# Nanobody substitutions against a Bacteroidota clan AA aspartic protease

The target was a clan AA aspartic protease from Bacteroidota, possibly a single domain of it.

Target sequence: MRCMQRIHNSDKPQSSNKRKIMIIKIPIKNLDIEGDGCHLLVKAAFNSKHKGFLIIDTGASKSVFDMKQLENIIEIIPHEPETIKSSGISQGFLENKMGLLKKIKIGELTLTDYPVVLLDLSHINKLYEDFFNKPIWGLLGGDFLKQYQAKINYKNNSLILDIPKHPIKKNLRRKK

Starting nanobody, numbered sequentially like the target: EVQLVESGGGLVQAGGSLRLSCVASGITIEDRAMAWYRQPPGNERDWVATIYSKYTFYADSVKGRFTVSRDNAKNTLYLQMNSLEPEDTATYYCWDNRNRIWGQGTLVTVSS

Predicted complex (target, then binder):
């Protein structure tokens, strides 16, 4: 009888660094405006001096940020000149711009060098001013929500995002 | 002194390809928005493409045919132009968005 040891082919569940996901939960402020339904807001911070809220807008294809409030922290970048026709939130404003948001924090999510559509959102802020005394800095649309596989939990008032985990760089040397 | 120098233009048949280069000096292109524009004969400059970080943006008229890229080690911006059409005939310019500086331009002529 041969004493042969078979190498055990264990089928490990697939493991992939590229597929590791961290799940975060972001509190939603559910602003119940009588006669107009519930409005879902999340806190955001651009820096220590620029804190405010973003509206979750599943009806918008693109996320939009307020050009006027953010003009000093956003670099305007070259893009297709166009009229405002795809957003649906515009009050006949004829121009949008593309900007680069150096940093924004939404709960545990930090975005750097994040491209955004800029519009004048003064009308949106006026609509909320009687109901909410914090600035509205933008709308999170379908591009953001799809990118992070967003789930809106109305029972717990939370926005749940899947955040890709980046590999740790292995070539860093330790100081002695 | 900031300087942008474009090259790679020339005469090409419709359906052909060209790669344009923009060598930068006096700046580091890696951490800023860089763009390509083009000026057709007798017309204004039109935006073509923008690159910043990992993000690229294209005019609708060139989307799917043109690719903007850069080589940070050579401090050089590229525009790969495929499936060229006579309407792509223009002088192509490199643009440093931060300093608002143009290169001298490189002429592309697409013959039918």
């Amino acid at each position: 009888m041969r004493c042969m040891q078979r190498i055990h082919n264990s089928d490990k569940p697939q493991s992939s660094n590229k597929r590791k996901i961290m799940i975060i939960k972001i509190p939603i402020k559910n602003l119940d405006i009588e006669g107009d339904g519930c409005h879902l807001l999340v806190k955001a911070a651009f820096n220590s001096k620029h804190k405010g809220f973003l509206i979750i807008d599943t009806g918008a294809s693109k996320s939009v940020f307020d050009m006027k409030q953010l003009e000093n922290i956003i670099e305007i970048i070259p893009h297709e000149p166009e009229t405002i026709k795809s957003s649906g939130i515009s009050q006949g404003f004829l121009e949008n711009k593309m900007g680069l948001l150096k940093k924004i924090k939404i709960g545990e999510l930090t975005l750097t060098d994040y491209p955004v559509v800029l519009l004048d959102l003064s009308h949106i802020n006026k609509l909320y001013e009687d109901f909410f005394n914090k600035p509205i800095w933008g709308l999170l649309g379908g591009d953001f929500l799809k990118q992070y596989q967003a789930k809106i939990n109305y029972k717990n008032n939370s926005l749940i995002l899947d955040i890709p985990k980046h590999p740790i760089k292995k070539n860093l040397r330790r100081k002695k | 002194e900031v300087q942008l120098v474009e090259s790679g233009g020339g005469l090409v048949q419709a359906g052909g390809s060209l790669r344009l280069s923009c060598v930068a000096s006096g700046i580091t292109i890696e951490d800023r928005a860089m763009a390509w524009y083009r000026q057709p004969p007798g017309n204004e400059r039109d935006w073509v493409a923008t690159i910043y970080s990992k993000y690229t943006f294209y005019a609708d008229s060139v989307k799917g045919r043109f690719t903007v890229s850069r080589d940070n080690a050579k401090n050089t911006l590229y525009l790969q132009m495929n499936s060229l059409e006579p309407e792509d005939t223009a002088t192509y310019y490199c643009w440093d968005n931060r300093n608002r500086i143009w290169g001298q331009g490189t002429l592309v002529t697409v013959s039918s």

All structures were predicted, and every statement about binding rests on computed assessments of their interfaces, not on measurement.

## T50N, Y52V and Y58D

The CDR2 mutant T50N/Y52V/Y58D was a far poorer predicted binder than the starting design, which served as the reference. Binder T50 had hydrogen-bonded to the backbone of target P78, while Y52 lay against target L100 and hydrogen-bonded to D113. Binder Y58 only grazed target E80. The mutant could not be placed reliably, so its contacts were unknown. Valine lacks tyrosine's reach, and aspartate might be repelled by target E80, but these effects could not be separated.

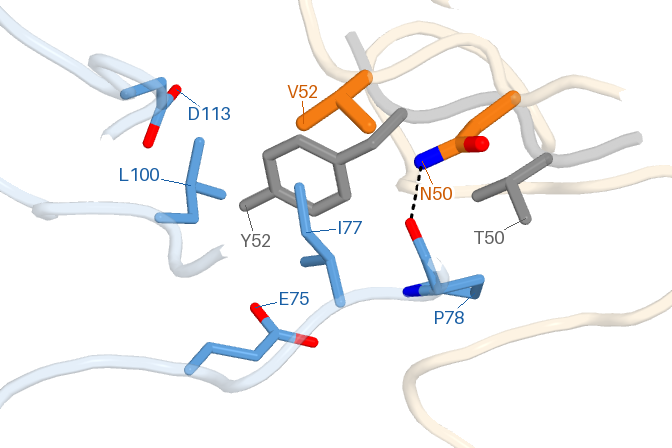
Y52V and T50N near target E75, I77, P78, L100 and D113, with old side chains in gray, new ones in orange and target residues in blue. These views use one predicted model apiece and draw its polar contacts as dashes; the description keeps to bonds found in a majority of the models.

## A35F and Y55V

Combining A35F in CDR1 with Y55V in CDR2 produced a large predicted loss. In the reference, binder A35 sat against target P78 and binder Y55 against target P115. No dependable arrangement emerged for the mutant. A phenyl ring may have been too bulky for a space that alanine already bridged.

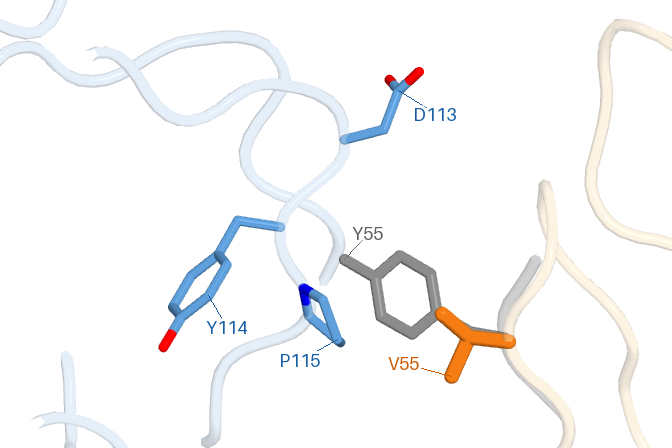
Y55V overlaid on the reference pose, beside target D113, Y114 and P115.

## A33E and Y55V

With A33E in CDR1 and Y55V, predicted binding was much weaker. Binder A33 had touched target I77, and Y55 had covered target P115. The mutant's position was uncertain, but glutamate would have brought a negative charge to a hydrophobic contact near the target's acidic E75, a plausible mismatch.

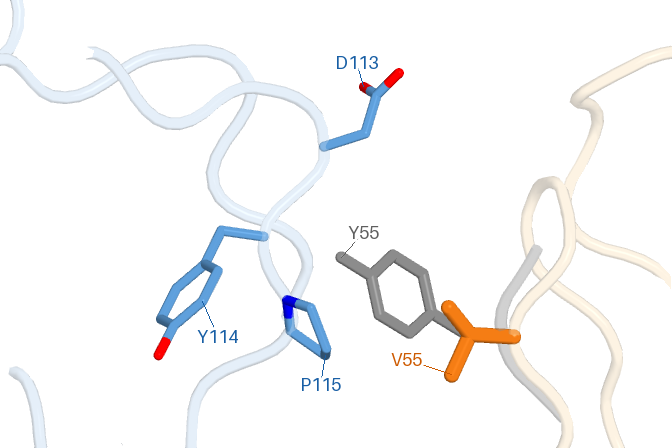
Y55V superimposed on the reference pose, with target D113, Y114 and P115.

## T50A and N97F

The modelled interaction got far weaker with T50A in CDR2 and N97F in CDR3. Both original residues had rested on target P78. Binder T50 also hydrogen-bonded to its backbone, and binder N97 to target E75 and the backbone of I76. Neither new side chain can form such bonds, which may explain why the mutant found no convincing orientation along this target loop.

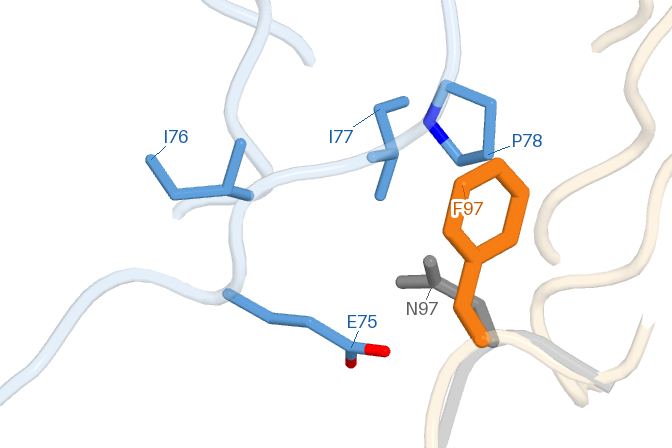
N97F placed on the reference pose, next to target E75, I76, I77 and P78.

## Y52M, Y55L and F57V

The CDR2 substitutions Y52M, Y55L and F57V were together expected to hurt binding. They removed aromatic rings that had met the target's strands and neighboring loops: binder Y52 at L100 and D113, Y55 at P115, and F57 at I77, M98 and P115. The replacements were hydrophobic but lacked broad, flat faces, so they may have covered this surface less well. The modelled complex was too uncertain to confirm this.

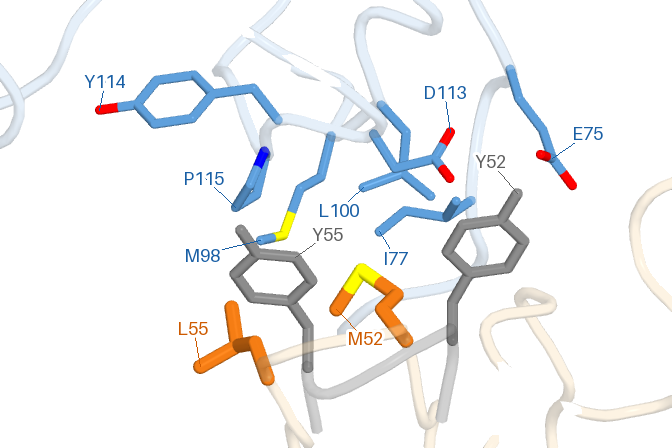
Y52M and Y55L among target I77, M98, L100, D113 and P115.

## Y55V and Y58T

Predicted binding was essentially unchanged by Y55V with Y58T, and the reference was retained. Binder V55 gave up tyrosine's contact with target P115, and T58 made no consistent contact where tyrosine had brushed target E80. Elsewhere, binder R98 gained a salt bridge to target E75, which may have compensated. Because Y55V was tolerated here, A35F and A33E became the likelier causes of the earlier losses that included it.

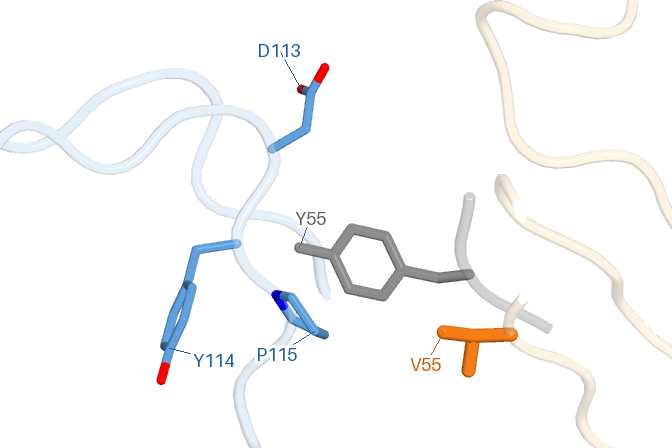
Y55V alongside target D113, Y114 and P115.

## A33Q, A59F and W95D

A large predicted loss followed from A33Q, A59F and W95D, in CDR1, CDR2 and CDR3 respectively. Binder A33 had contacted target I77, whereas A59 and W95 only skimmed target E80 and P78. The mutant had no well-defined binding mode. Polar glutamine may have suited target I77 poorly, and exchanging a large tryptophan for a charged residue could have disturbed the nanobody's own packing.

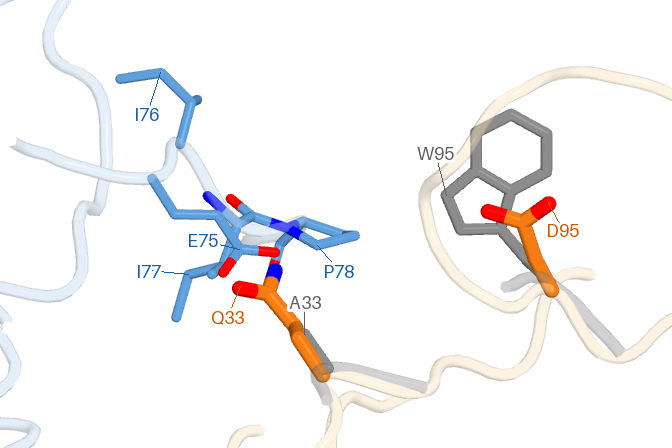
A33Q and W95D overlaid on the reference pose, near target E75, I76, I77 and P78.

## A35L and Y55W

The A35L/Y55W mutant was a much poorer predicted binder. Both substitutions enlarged a binder side chain facing a target proline, A35 at P78 and Y55 at P115, and the resulting complex could not be modelled with confidence. As with A35F, crowding at position 35 was a possible cause, although tryptophan could also have contributed.

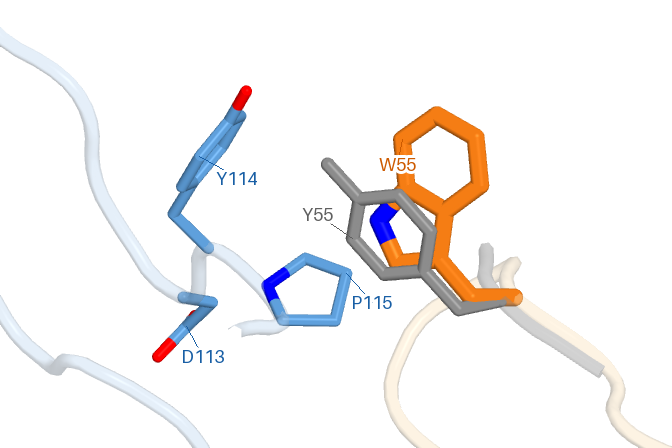
Y55W superimposed on the reference pose, beside target D113, Y114 and P115.

## Y52N and Y58F

Y52N with Y58F was expected to hurt binding severely. Binder Y58 had been marginal to the interface, and phenylalanine removed only its hydroxyl. Asparagine at 52 kept the capacity for hydrogen bonding but discarded the ring that had covered target L100 and reached D113. Loss of that ring seemed the more likely cause, though the mutant gave no trustworthy geometry.

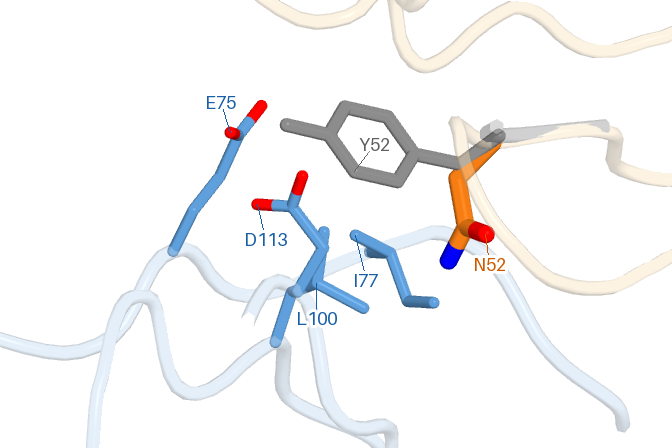
Y52N laid over the reference pose, with target E75, I77, L100 and D113.

## A33I and Y52F

A33I with Y52F gave a predicted gain, and this mutant became the reference. Where binder A33 had reached only target I77, isoleucine touched E75, I77, P78 and L100. Binder F52 lost the hydrogen bond to target D113 but lay against I77, L100 and P115. The binder's framework Y37 also lost contact with target P78. Fuller hydrophobic coverage around target I77 and L100 apparently outweighed these losses, although neither substitution was tested alone.

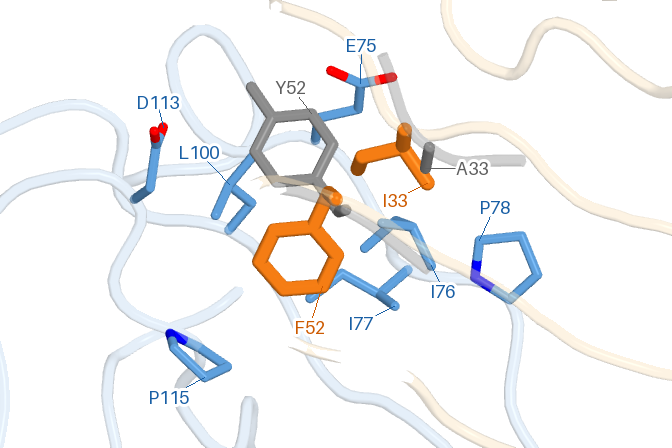
Y52F and A33I among target E75, I77, P78, L100, D113 and P115.

## S53K and T56I

Adding S53K and T56I in CDR2 made the modelled interaction stronger, and both were carried into the new reference. Binder S53 had merely rested against target D113, whereas the long, positively charged lysine formed a salt bridge with it. Binder F52 now touched target D113 and no longer met I77 or P115. Position 56 made no persistent target contact with either side chain. The charge pair was the most evident explanation, but an indirect effect of T56I remained possible.

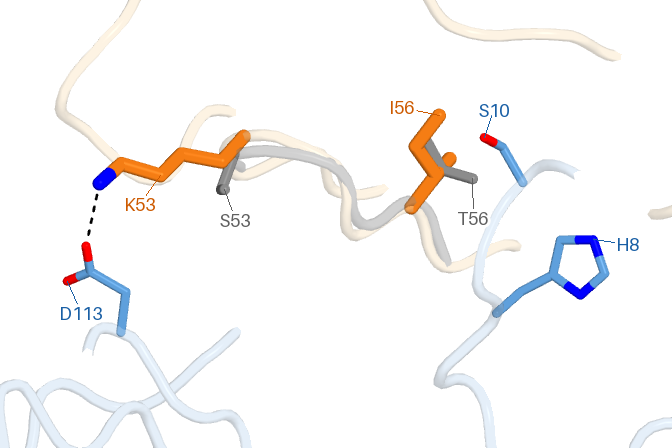
S53K and T56I, with the previous binder overlaid on the new pose, near target H8, S10 and D113.

## I33W, Y58D and R98N

Predicted binding became far weaker with I33W, Y58D and R98N. Binder I33 had fitted against target E75, I77 and L100, while Y58 had no regular partner. Removing the charge of binder R98 in CDR3 might have relieved repulsion from target K102, but no benefit was apparent and the mutant's placement was unreliable. Tryptophan may have overfilled the space at 33; Y58D had also appeared in an earlier large loss.

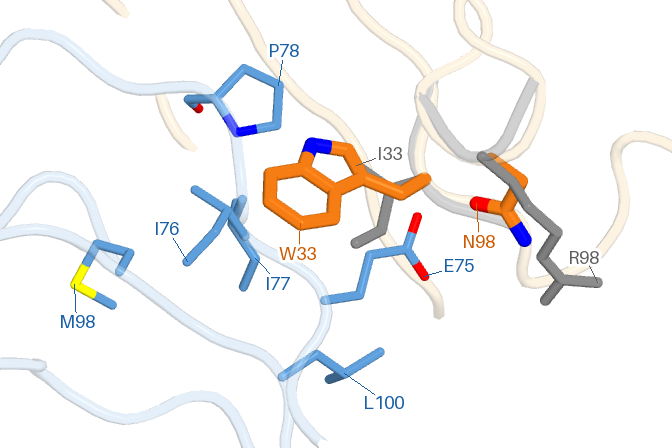
I33W and R98N placed on the reference pose, near target E75, I76, I77, P78 and L100.

## I33M, F52V and Y55D

The I33M/F52V/Y55D mutant showed a large predicted loss. Binder I33 and F52 had shared target L100, and Y55 had lain on target P115. Methionine is more flexible than isoleucine, valine is shorter than phenylalanine, and aspartate added negative charge near target D113. Any of these could have mattered, and no credible binding geometry was available to distinguish them.

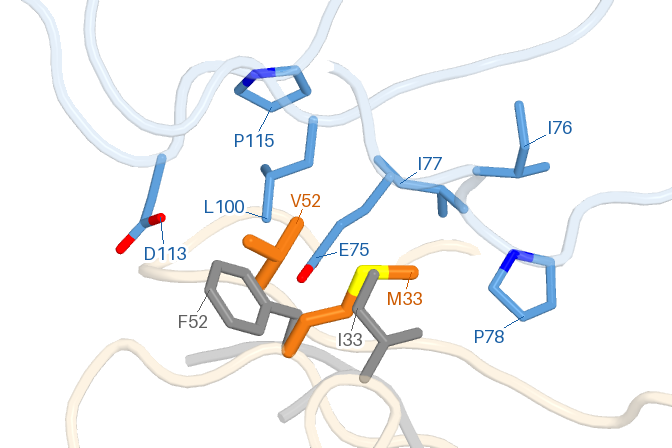
I33M and F52V with target E75, I77, P78, L100, D113 and P115.

## T28I, R32H and F57Y

T28I and R32H in CDR1, together with F57Y, yielded a better predicted binder, which replaced the reference. In the preceding reference, binder F57 touched only target I77; tyrosine kept that contact and also reached M98. Binder I33 meanwhile lost contact with target I77. Positions 28 and 32 did not engage the target consistently before or after. The slightly longer aromatic side chain may have helped, but the contacts explained the gain only in part.

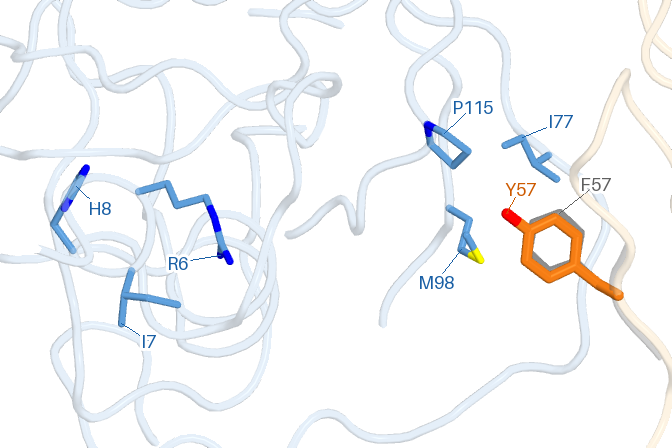
F57Y near target R6, I7, H8, I77, M98 and P115.

## I33S and F52Y

With I33S and F52Y, the modelled interaction got much weaker. Binder S33 touched target I77 but lacked isoleucine's contacts with E75 and L100. Binder Y52 kept the contacts with target L100 and D113 and restored the hydrogen bond to D113, while binder Y37 returned to target P78. These recovered interactions did not compensate, suggesting that hydrophobic filling at 33 mattered more than a hydroxyl at 52.

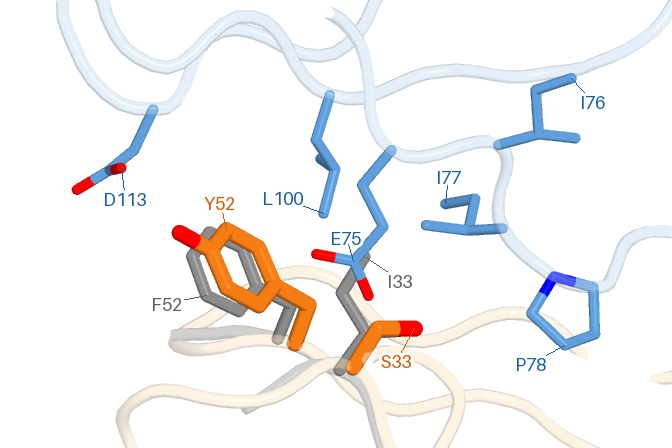
I33S and F52Y beside target E75, I77, P78, L100 and D113.

## I33K and F52V

I33K with F52V was expected to hurt binding greatly, and the reference stood. The substitutions altered both binder residues that had covered target L100, and the mutant settled into no reliable orientation. Lysine could in principle pair with target E75, but a charge beside the hydrophobic patch and the loss of the neighboring ring probably offset any such advantage.

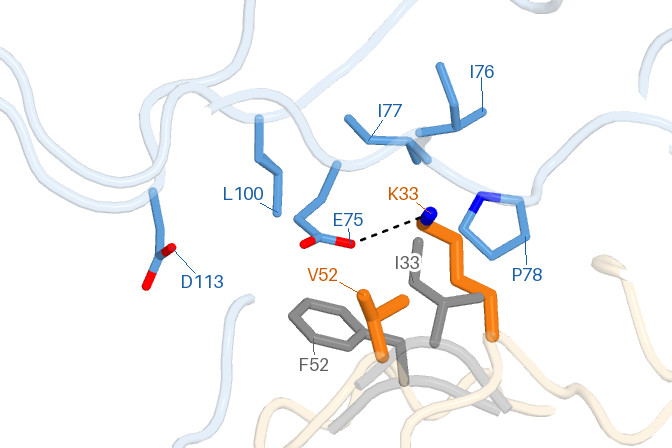
I33K and F52V near target E75, I77, P78, L100 and D113.

## Final design and target preferences

The best design carried T28I, R32H, A33I, Y52F, S53K, T56I and F57Y. It was a far better predicted binder than the starting nanobody, with a moderately confident modelled interface.

Final sequence: EVQLVESGGGLVQAGGSLRLSCVASGIIIEDHIMAWYRQPPGNERDWVATIFKKYIYYADSVKGRFTVSRDNAKNTLYLQMNSLEPEDTATYYCWDNRNRIWGQGTLVTVSS

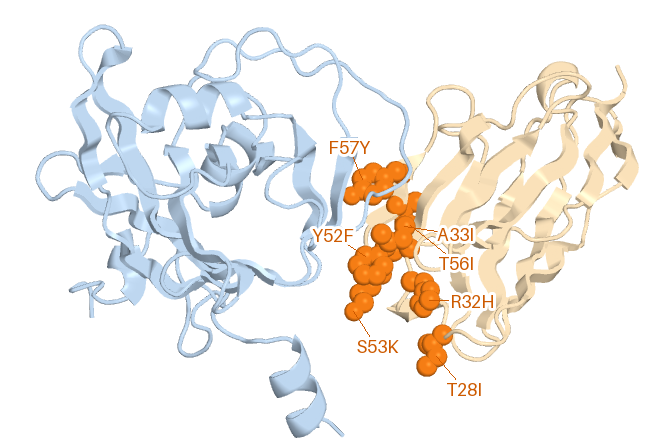
The final complex, with the target in pale blue, the binder in pale orange and side chains differing from the start as orange spheres.

The predictions favored hydrophobic coverage of target I77, M98 and L100, using isoleucine at binder position 33 and aromatic rings at 52 and 57. At the edge of this patch, they favored lysine at 53 opposite target D113. Binder Y55 covered target P115 but appeared less critical.

Along the target's E75–E80 loop, the predictions favored keeping a small A35 against P78 and the hydrogen-bonding side chains of T50 and N97. Framework W47 contacted target P78, H79 and E80, and D60 made a backbone hydrogen bond to E80 despite their like charges; neither was varied.

The changes to avoid, on these predictions, were polar, charged or very bulky residues at 33, enlargement at 35, non-aromatic residues at 52, and removal of the hydrogen bonds at 50 and 97. Every mutant combined substitutions, so these position-specific preferences remained inferences.